# A minibinder against the strand edges of an Ectobacillus sugar phosphate isomerase/epimerase

A methionine near the N terminus marked this site, sitting on a strand beside the nonpolar face of a helix. It belonged to a sugar phosphate isomerase/epimerase family protein from Ectobacillus, and the binder was a 66-residue miniprotein. All structures and binding effects described here were computed, and none was measured.

Target sequence, possibly one domain of the protein: DLMNSEFAGDKSRPVESEAAFVKSMEELMPIFEREGIKLNLQSHPNDFIELNTEAIRMIRALDKDWIKLVYSVAHAFFYDDGIGDVAKHLEEAGDLLAHVLIADTLNHKAGFGLRYIVNPPNANVTIHQHLNPGEGEINFEALYRQLREMKFDGIVTNSVFAYPDRPEWSNELTLKSIREGLNLQSIKL

Starting binder: GIRVRNQVQVALEFRRRRTRIRVSRDPGRPFSELVEKALKILRRFLASLRRSGRDFGLFRFTPVLS

In the starting model, binder residues 3–7 paired with the target's 154–158 strand, while binder residues 58–64 ran along target residues 2–8. The binder's helix laid L42 and F45 against the methionine, target M3, and reached across to target I31, F32 and E35. Each trial mutated the working design, meaning the best so far, and was compared with it.

## The paired strands and the helix between them

In trial 1, R5Y/L49W, taken as a pair, appeared neutral for predicted binding. Tyrosine kept the arginine's packing on target I155 and T157 and its backbone hydrogen bonds to V156 and N158, which do not require a particular side chain. The tryptophan rested on target L28, where leucine had touched I31, trading one nonpolar partner for another. Neither mutation was kept.

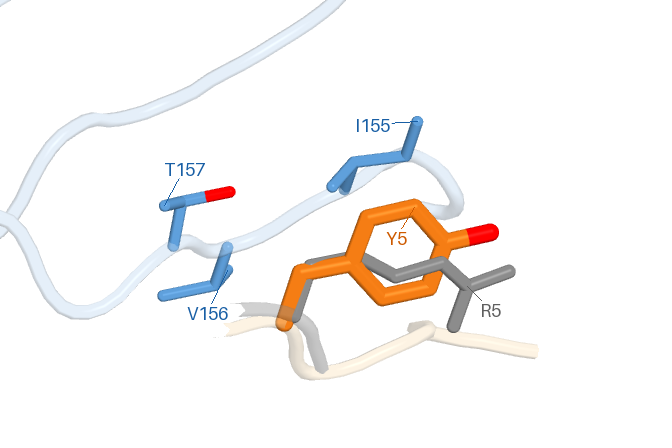
R5Y beside target I155, V156 and T157, with the old side chain gray, the new one orange and target residues blue. The close-ups each come from a single predicted structure, whose polar contacts are dashed; a bond that most other predictions lack is treated as absent in the text.

Once D55N/P63S was made in trial 2, the binder was predicted to grip more loosely than the working design. Binder D55 had no steady partner, whereas P63 lay against target M3. Serine offers less nonpolar surface and more backbone freedom than proline, which may have mattered, but the variant could not be placed reliably and was dropped.

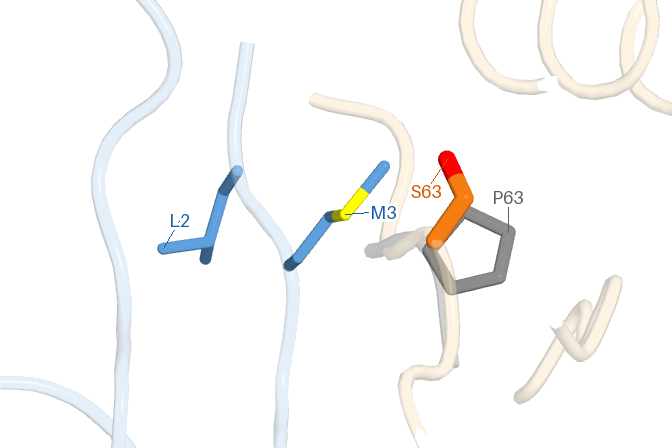
P63S with target L2 and M3.

The modelled interface after I41L/L49I/F56P, in trial 3, was far more stable. Binder I41 had only grazed target M3, but leucine reached D1, M3 and I37. Isoleucine at 49 added target L28 to the existing I31 contact. Proline at 56 kept L28 while giving up the phenylalanine's contacts with S24 and E27. Binder R44 also gained salt bridges to target D1 and E35.

Closer helix packing and a stiffer loop were reasonable explanations, though no single mutation could be credited. All three entered the working design.

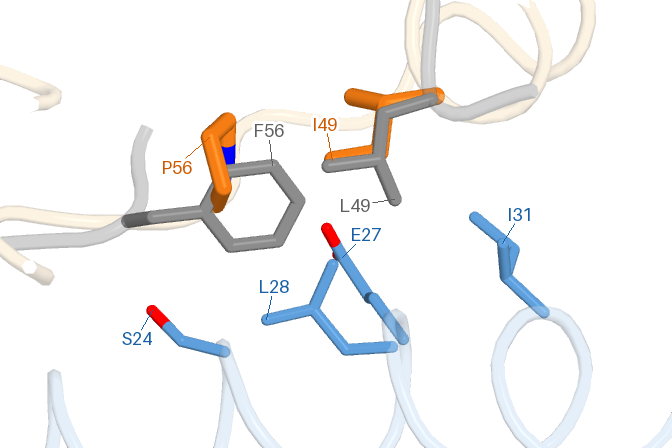
F56P and L49I against target S24, E27, L28 and I31.

When R29Q/P63R was introduced in trial 4, predicted binding weakened greatly, and no dependable complex emerged. Binder R29 had no consistent contact and P63 merely brushed target L2 and M3, so lost contacts explained little. With two replacements of P63 now faring badly, each alongside another mutation, I suspected that the proline helped shape the end of its strand.

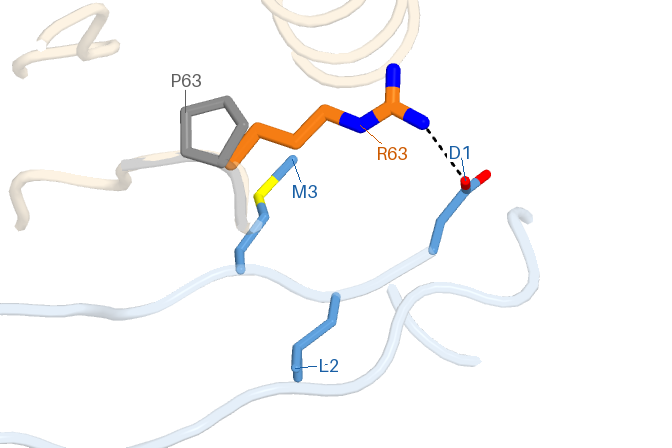
P63R near target D1, L2 and M3.

Applied in trial 5, R5L/N6S was predicted to be strongly detrimental. Leucine preserved the arginine's strand pairing and its packing on target I155 and T157. The shorter serine hydrogen-bonded to target N171 in place of asparagine's partner, N158. Binder R25 also left target F161, and P56 left L28. Losing the side-chain link to N158 was a possible cause, and the working design stood.

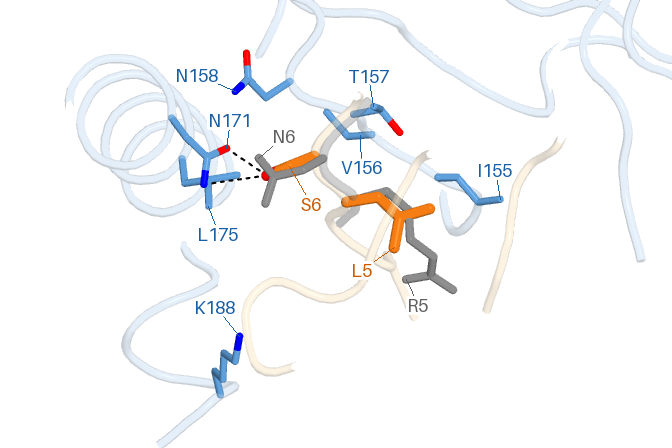
R5L and N6S along target I155 to N158, with N171 and L175.

In trial 6, V4P/F45M appeared strongly unfavorable in the prediction, leaving the binder's position uncertain. Binder V4 had packed on target I178 and I187, and F45 had covered M3, I31, F32 and I37. Proline lacks an amide hydrogen and tends to distort a strand, while methionine replaces a rigid ring with a flexible chain. Either could have done the damage.

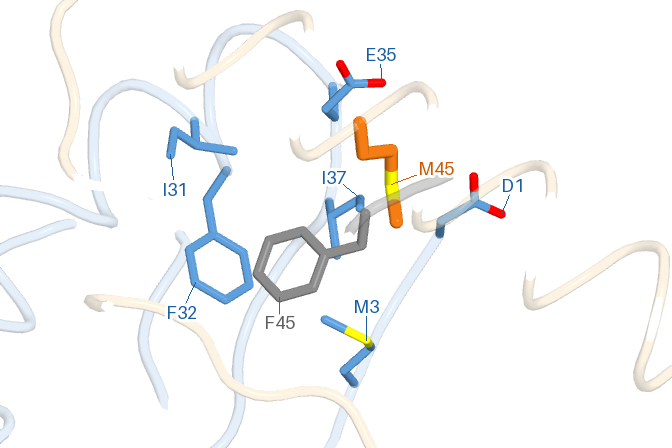
F45M laid onto the earlier design's pose, among target M3, I31, F32 and I37.

## The nonpolar patch and its rim

With I49F/F61L in trial 7, the binder was expected to hold the target far more loosely. Phenylalanine at 49 kept target I31 but lost L28. Leucine at 61 retained target M3, S5 and F32 but fell short of L28 and L39, which the ring had reached. Since a bulky tryptophan at 49 had been tolerated in an earlier background, the smaller residue at 61 seemed the likelier cause.

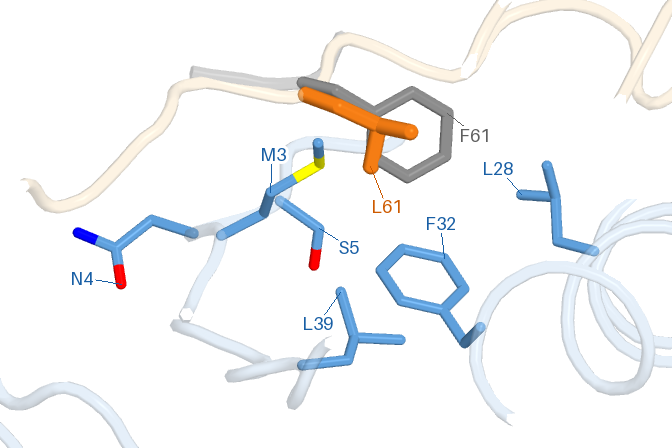
F61L among target M3, S5, L28, F32 and L39.

After D55Y/V64A in trial 8, the computed interface was much less stable, with no trustworthy binding geometry. Binder D55 had only skimmed target S24 and E27. V64 had paired its backbone with target L2 and packed against L2, M3, N4 and H99. Alanine could cover little of that surface, although a large tyrosine in the loop might also have interfered.

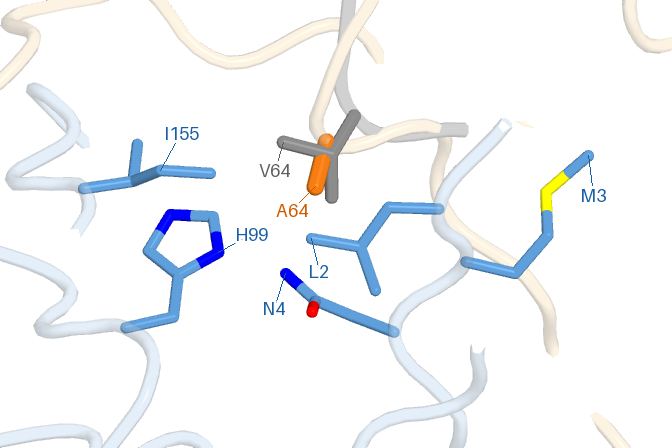
V64A with target L2, M3, N4 and H99.

Introducing R25N/F61T in trial 9 sharply weakened predicted binding, and the binder found no convincing placement. Binder R25 had hydrogen-bonded to the backbone of target V160 and F161 and leaned on F161, a long reach for asparagine. Threonine put a small, partly polar group where F61 had met target L28, F32 and L39. Both mutations probably removed useful contacts.

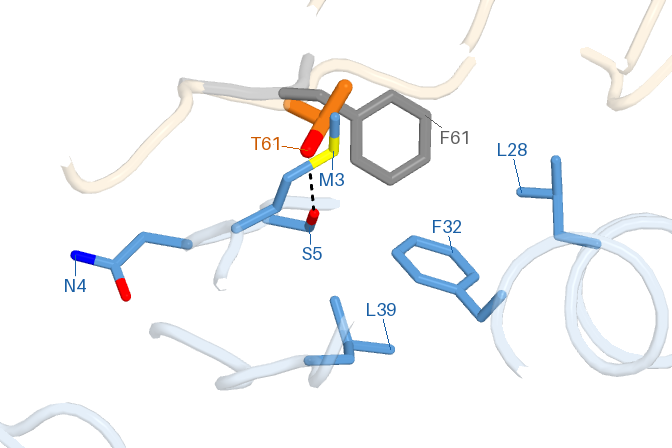
F61T facing target M3, S5, L28, F32 and L39.

In trial 10, N6A/P56S was predicted to be very damaging, and the model could not settle on an interface. Alanine had no means of making binder N6's side-chain hydrogen bond to target N158. Serine removed the proline ring that had rested on target L28 and presumably loosened the loop. The two effects could not be separated.

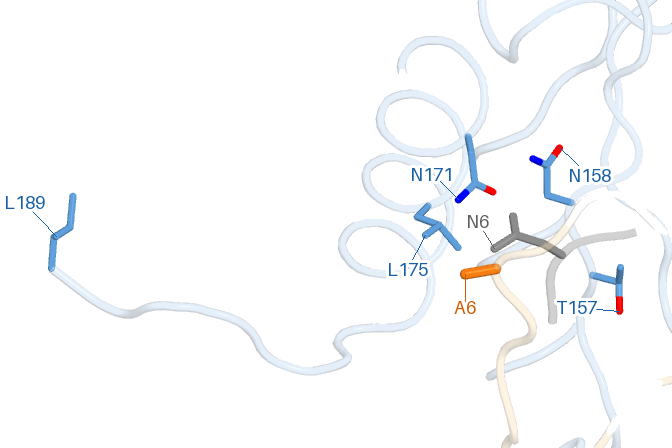
N6A near target T157, N158 and N171.

Taken together, S48Y/R60D in trial 11 appeared to disfavor predicted binding heavily, with no reliable arrangement to inspect. Binder S48 had hydrogen-bonded to target R34 and E35, where tyrosine might have been too bulky. R60 had formed a salt bridge with target E6, and aspartate would set a negative charge beside that glutamate.

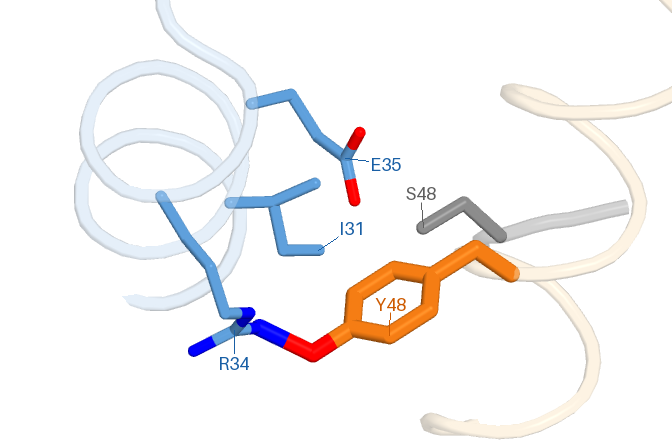
S48Y beside target I31, R34 and E35.

Once G1V/F45Y was made in trial 12, the predicted grip was far looser and the docking uncertain. Binder G1 had made a backbone hydrogen bond to target D153, perhaps helped by glycine's flexibility. Tyrosine kept the ring at 45 but added a hydroxyl among target M3, I31, F32 and I37, where a polar group would probably be costly to bury.

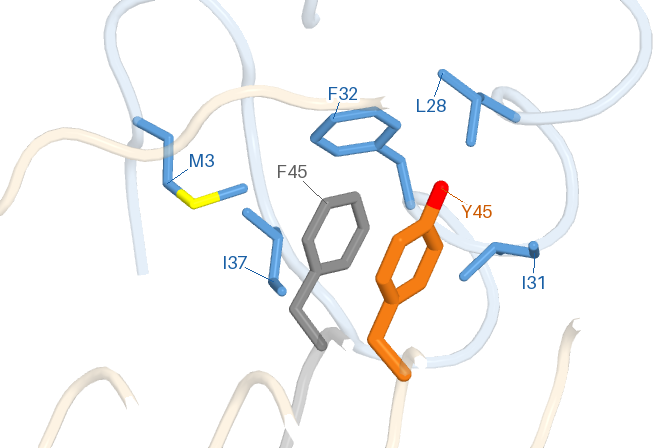
F45Y laid onto the earlier design's pose, with target M3, I31, F32 and I37.

The modelled interface after N6S/F45V/L58N, in trial 13, was less stable. Serine again swapped target N158 for N171. Valine held target M3 and I37 but no longer reached I31 or F32. Asparagine at 58 kept the leucine's backbone pairing with target A8, packed on that residue and added a hydrogen bond to the G9 backbone. The losses at 6 and 45 may have outweighed that gain, and the trio was discarded.

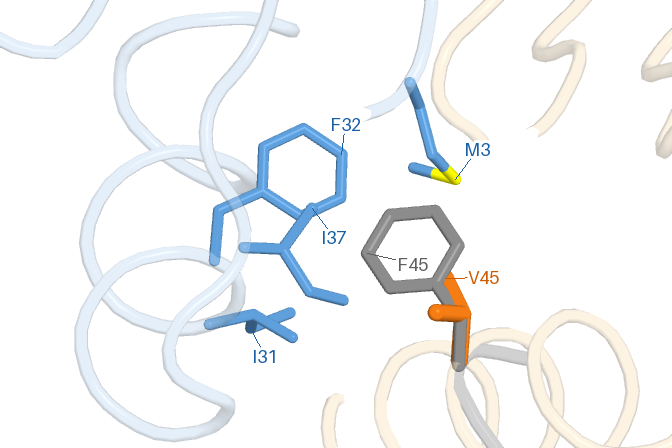
F45V with target M3, I31, F32 and I37.

With R60A/F61L introduced in trial 14, predicted binding fell steeply. Alanine kept the backbone pairing with target E6 but lost the salt bridge, and leucine again missed target L28 and L39. Binder L58 also came away from target A8 and G9, suggesting that the end of the strand pairing depended on these neighboring side chains.

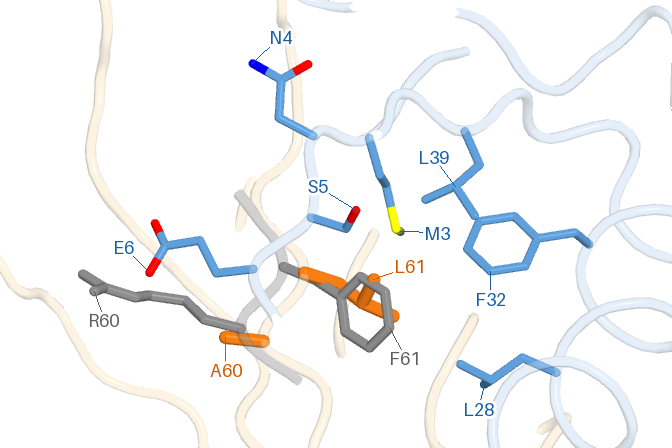
F61L and R60A with target M3, S5, E6, L28, F32 and L39.

## The loop after the helix

Applied in trial 15, R54A/L58N was predicted to be beneficial. Alanine touched target E27, as the arginine had. Asparagine retained the backbone pairing with target A8 and the contact with G9, and again added packing on A8 and a hydrogen bond to the G9 backbone. Nearby, binder D55 gained a salt bridge to target K23 and a backbone hydrogen bond to S24, and S52 settled against I31.

A polar side chain seemed to suit the exposed backbone of this target loop, though L58N was never tested alone. Both mutations joined the working design.

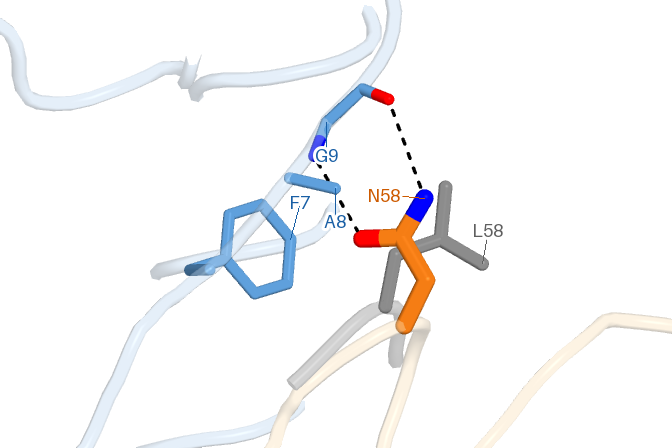
L58N beside target F7, A8 and G9.

## The N-terminal strand and the polar margins

In trial 16, R5L/N6S/D26A appeared unfavorable for predicted binding. Position 26 had no steady contact before or after. Leucine kept the strand pairing and target T157, and added I155. Serine once more bonded to target N171 and gave up N158. Every variant carrying N6S had fallen behind, which pointed toward the asparagine without isolating it.

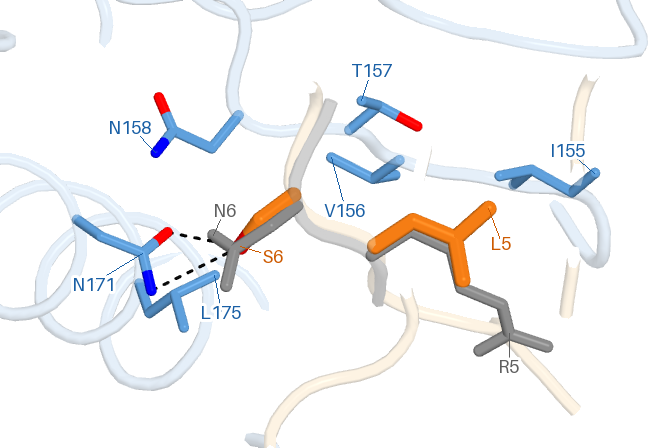
R5L and N6S with target I155 to N158 and N171.

Once R5K/N6R/L42E was made in trial 17, the binder was predicted to grip far more loosely, and it shifted on the target. Lysine touched target I155, but the backbone bonds to V156 and N158 were gone. Arginine at 6 found no steady partner in place of target N158 and N171, and binder Q7 lost its pairing too. Glutamate at 42 only grazed target M3, like the leucine before it, though its charge may have unsettled the binder's own packing.

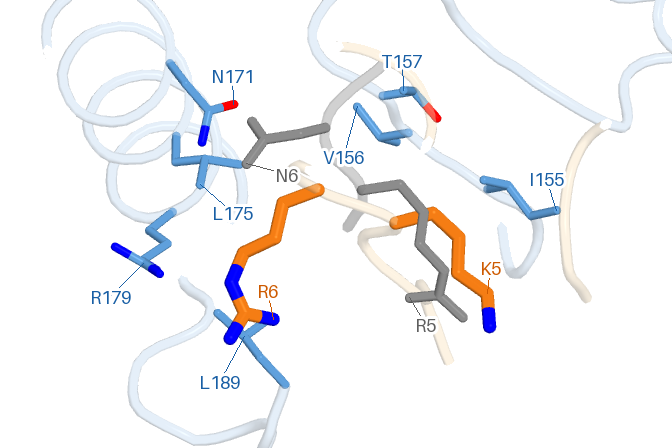
R5K and N6R near target I155, V156, T157 and N171.

After Q7E/S52D in trial 18, the modelled interface was about as stable as before. Glutamate kept the glutamine's contacts with target T157, N158 and S159 and added a hydrogen bond to S159. Aspartate stayed on target I31 and formed a salt bridge with R34. However, binder S48 lost its hydrogen bond to R34, and binder R51 came close to that like charge. Gains and losses may have cancelled, and the working design was unchanged.

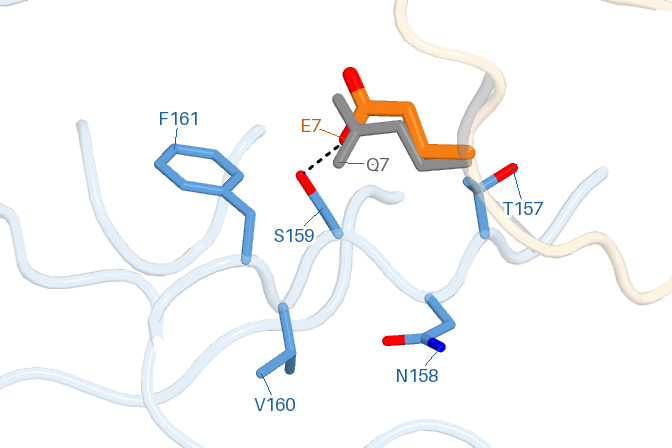
Q7E alongside target T157 to F161.

## The interface as a whole

The best design came from trial 15. It carried I41L/L49I/R54A/F56P/L58N and was predicted to bind far better than the start, with a confidently modelled interface.

Final binder: GIRVRNQVQVALEFRRRRTRIRVSRDPGRPFSELVEKALKLLRRFLASIRRSGADPGNFRFTPVLS

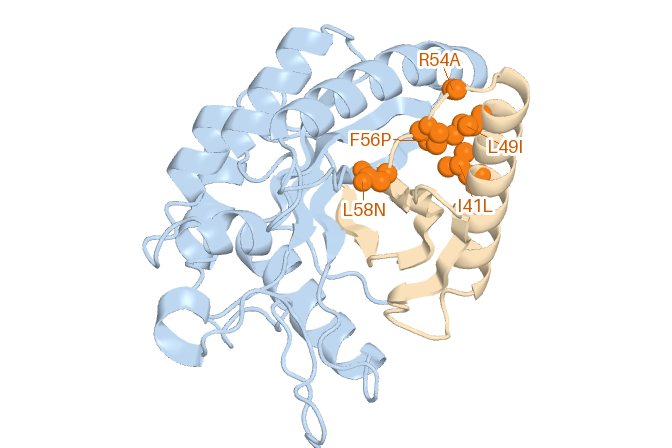
The final complex, with the target pale blue, the binder pale orange and side chains that differ from the start as orange spheres.

The predictions favored a binder that paired with both target strands and filled the nonpolar surface around target M3, L28, I31, F32, I37 and L39. Since mutations always came in groups, preferences at single positions remained inferences. The strongest designs had phenylalanine at binder positions 45 and 61, flanked by aliphatic L41, I49 and V64, with proline at 56 and 63.

Around that core, the models favored asparagine at binder position 6 for target N158, asparagine at 58 for the G9 backbone and arginine at 60 for E6. Binder R44 and a small, hydrogen-bonding S48 served target E35, while R25 reached F161. Positions 5, 7 and 52 tolerated some change. The changes to avoid, by these predictions, were smaller or more polar residues at 45, 61 and 64, loss of N6 or P63, loss of the positive charge facing target E6, and proline within the N-terminal strand.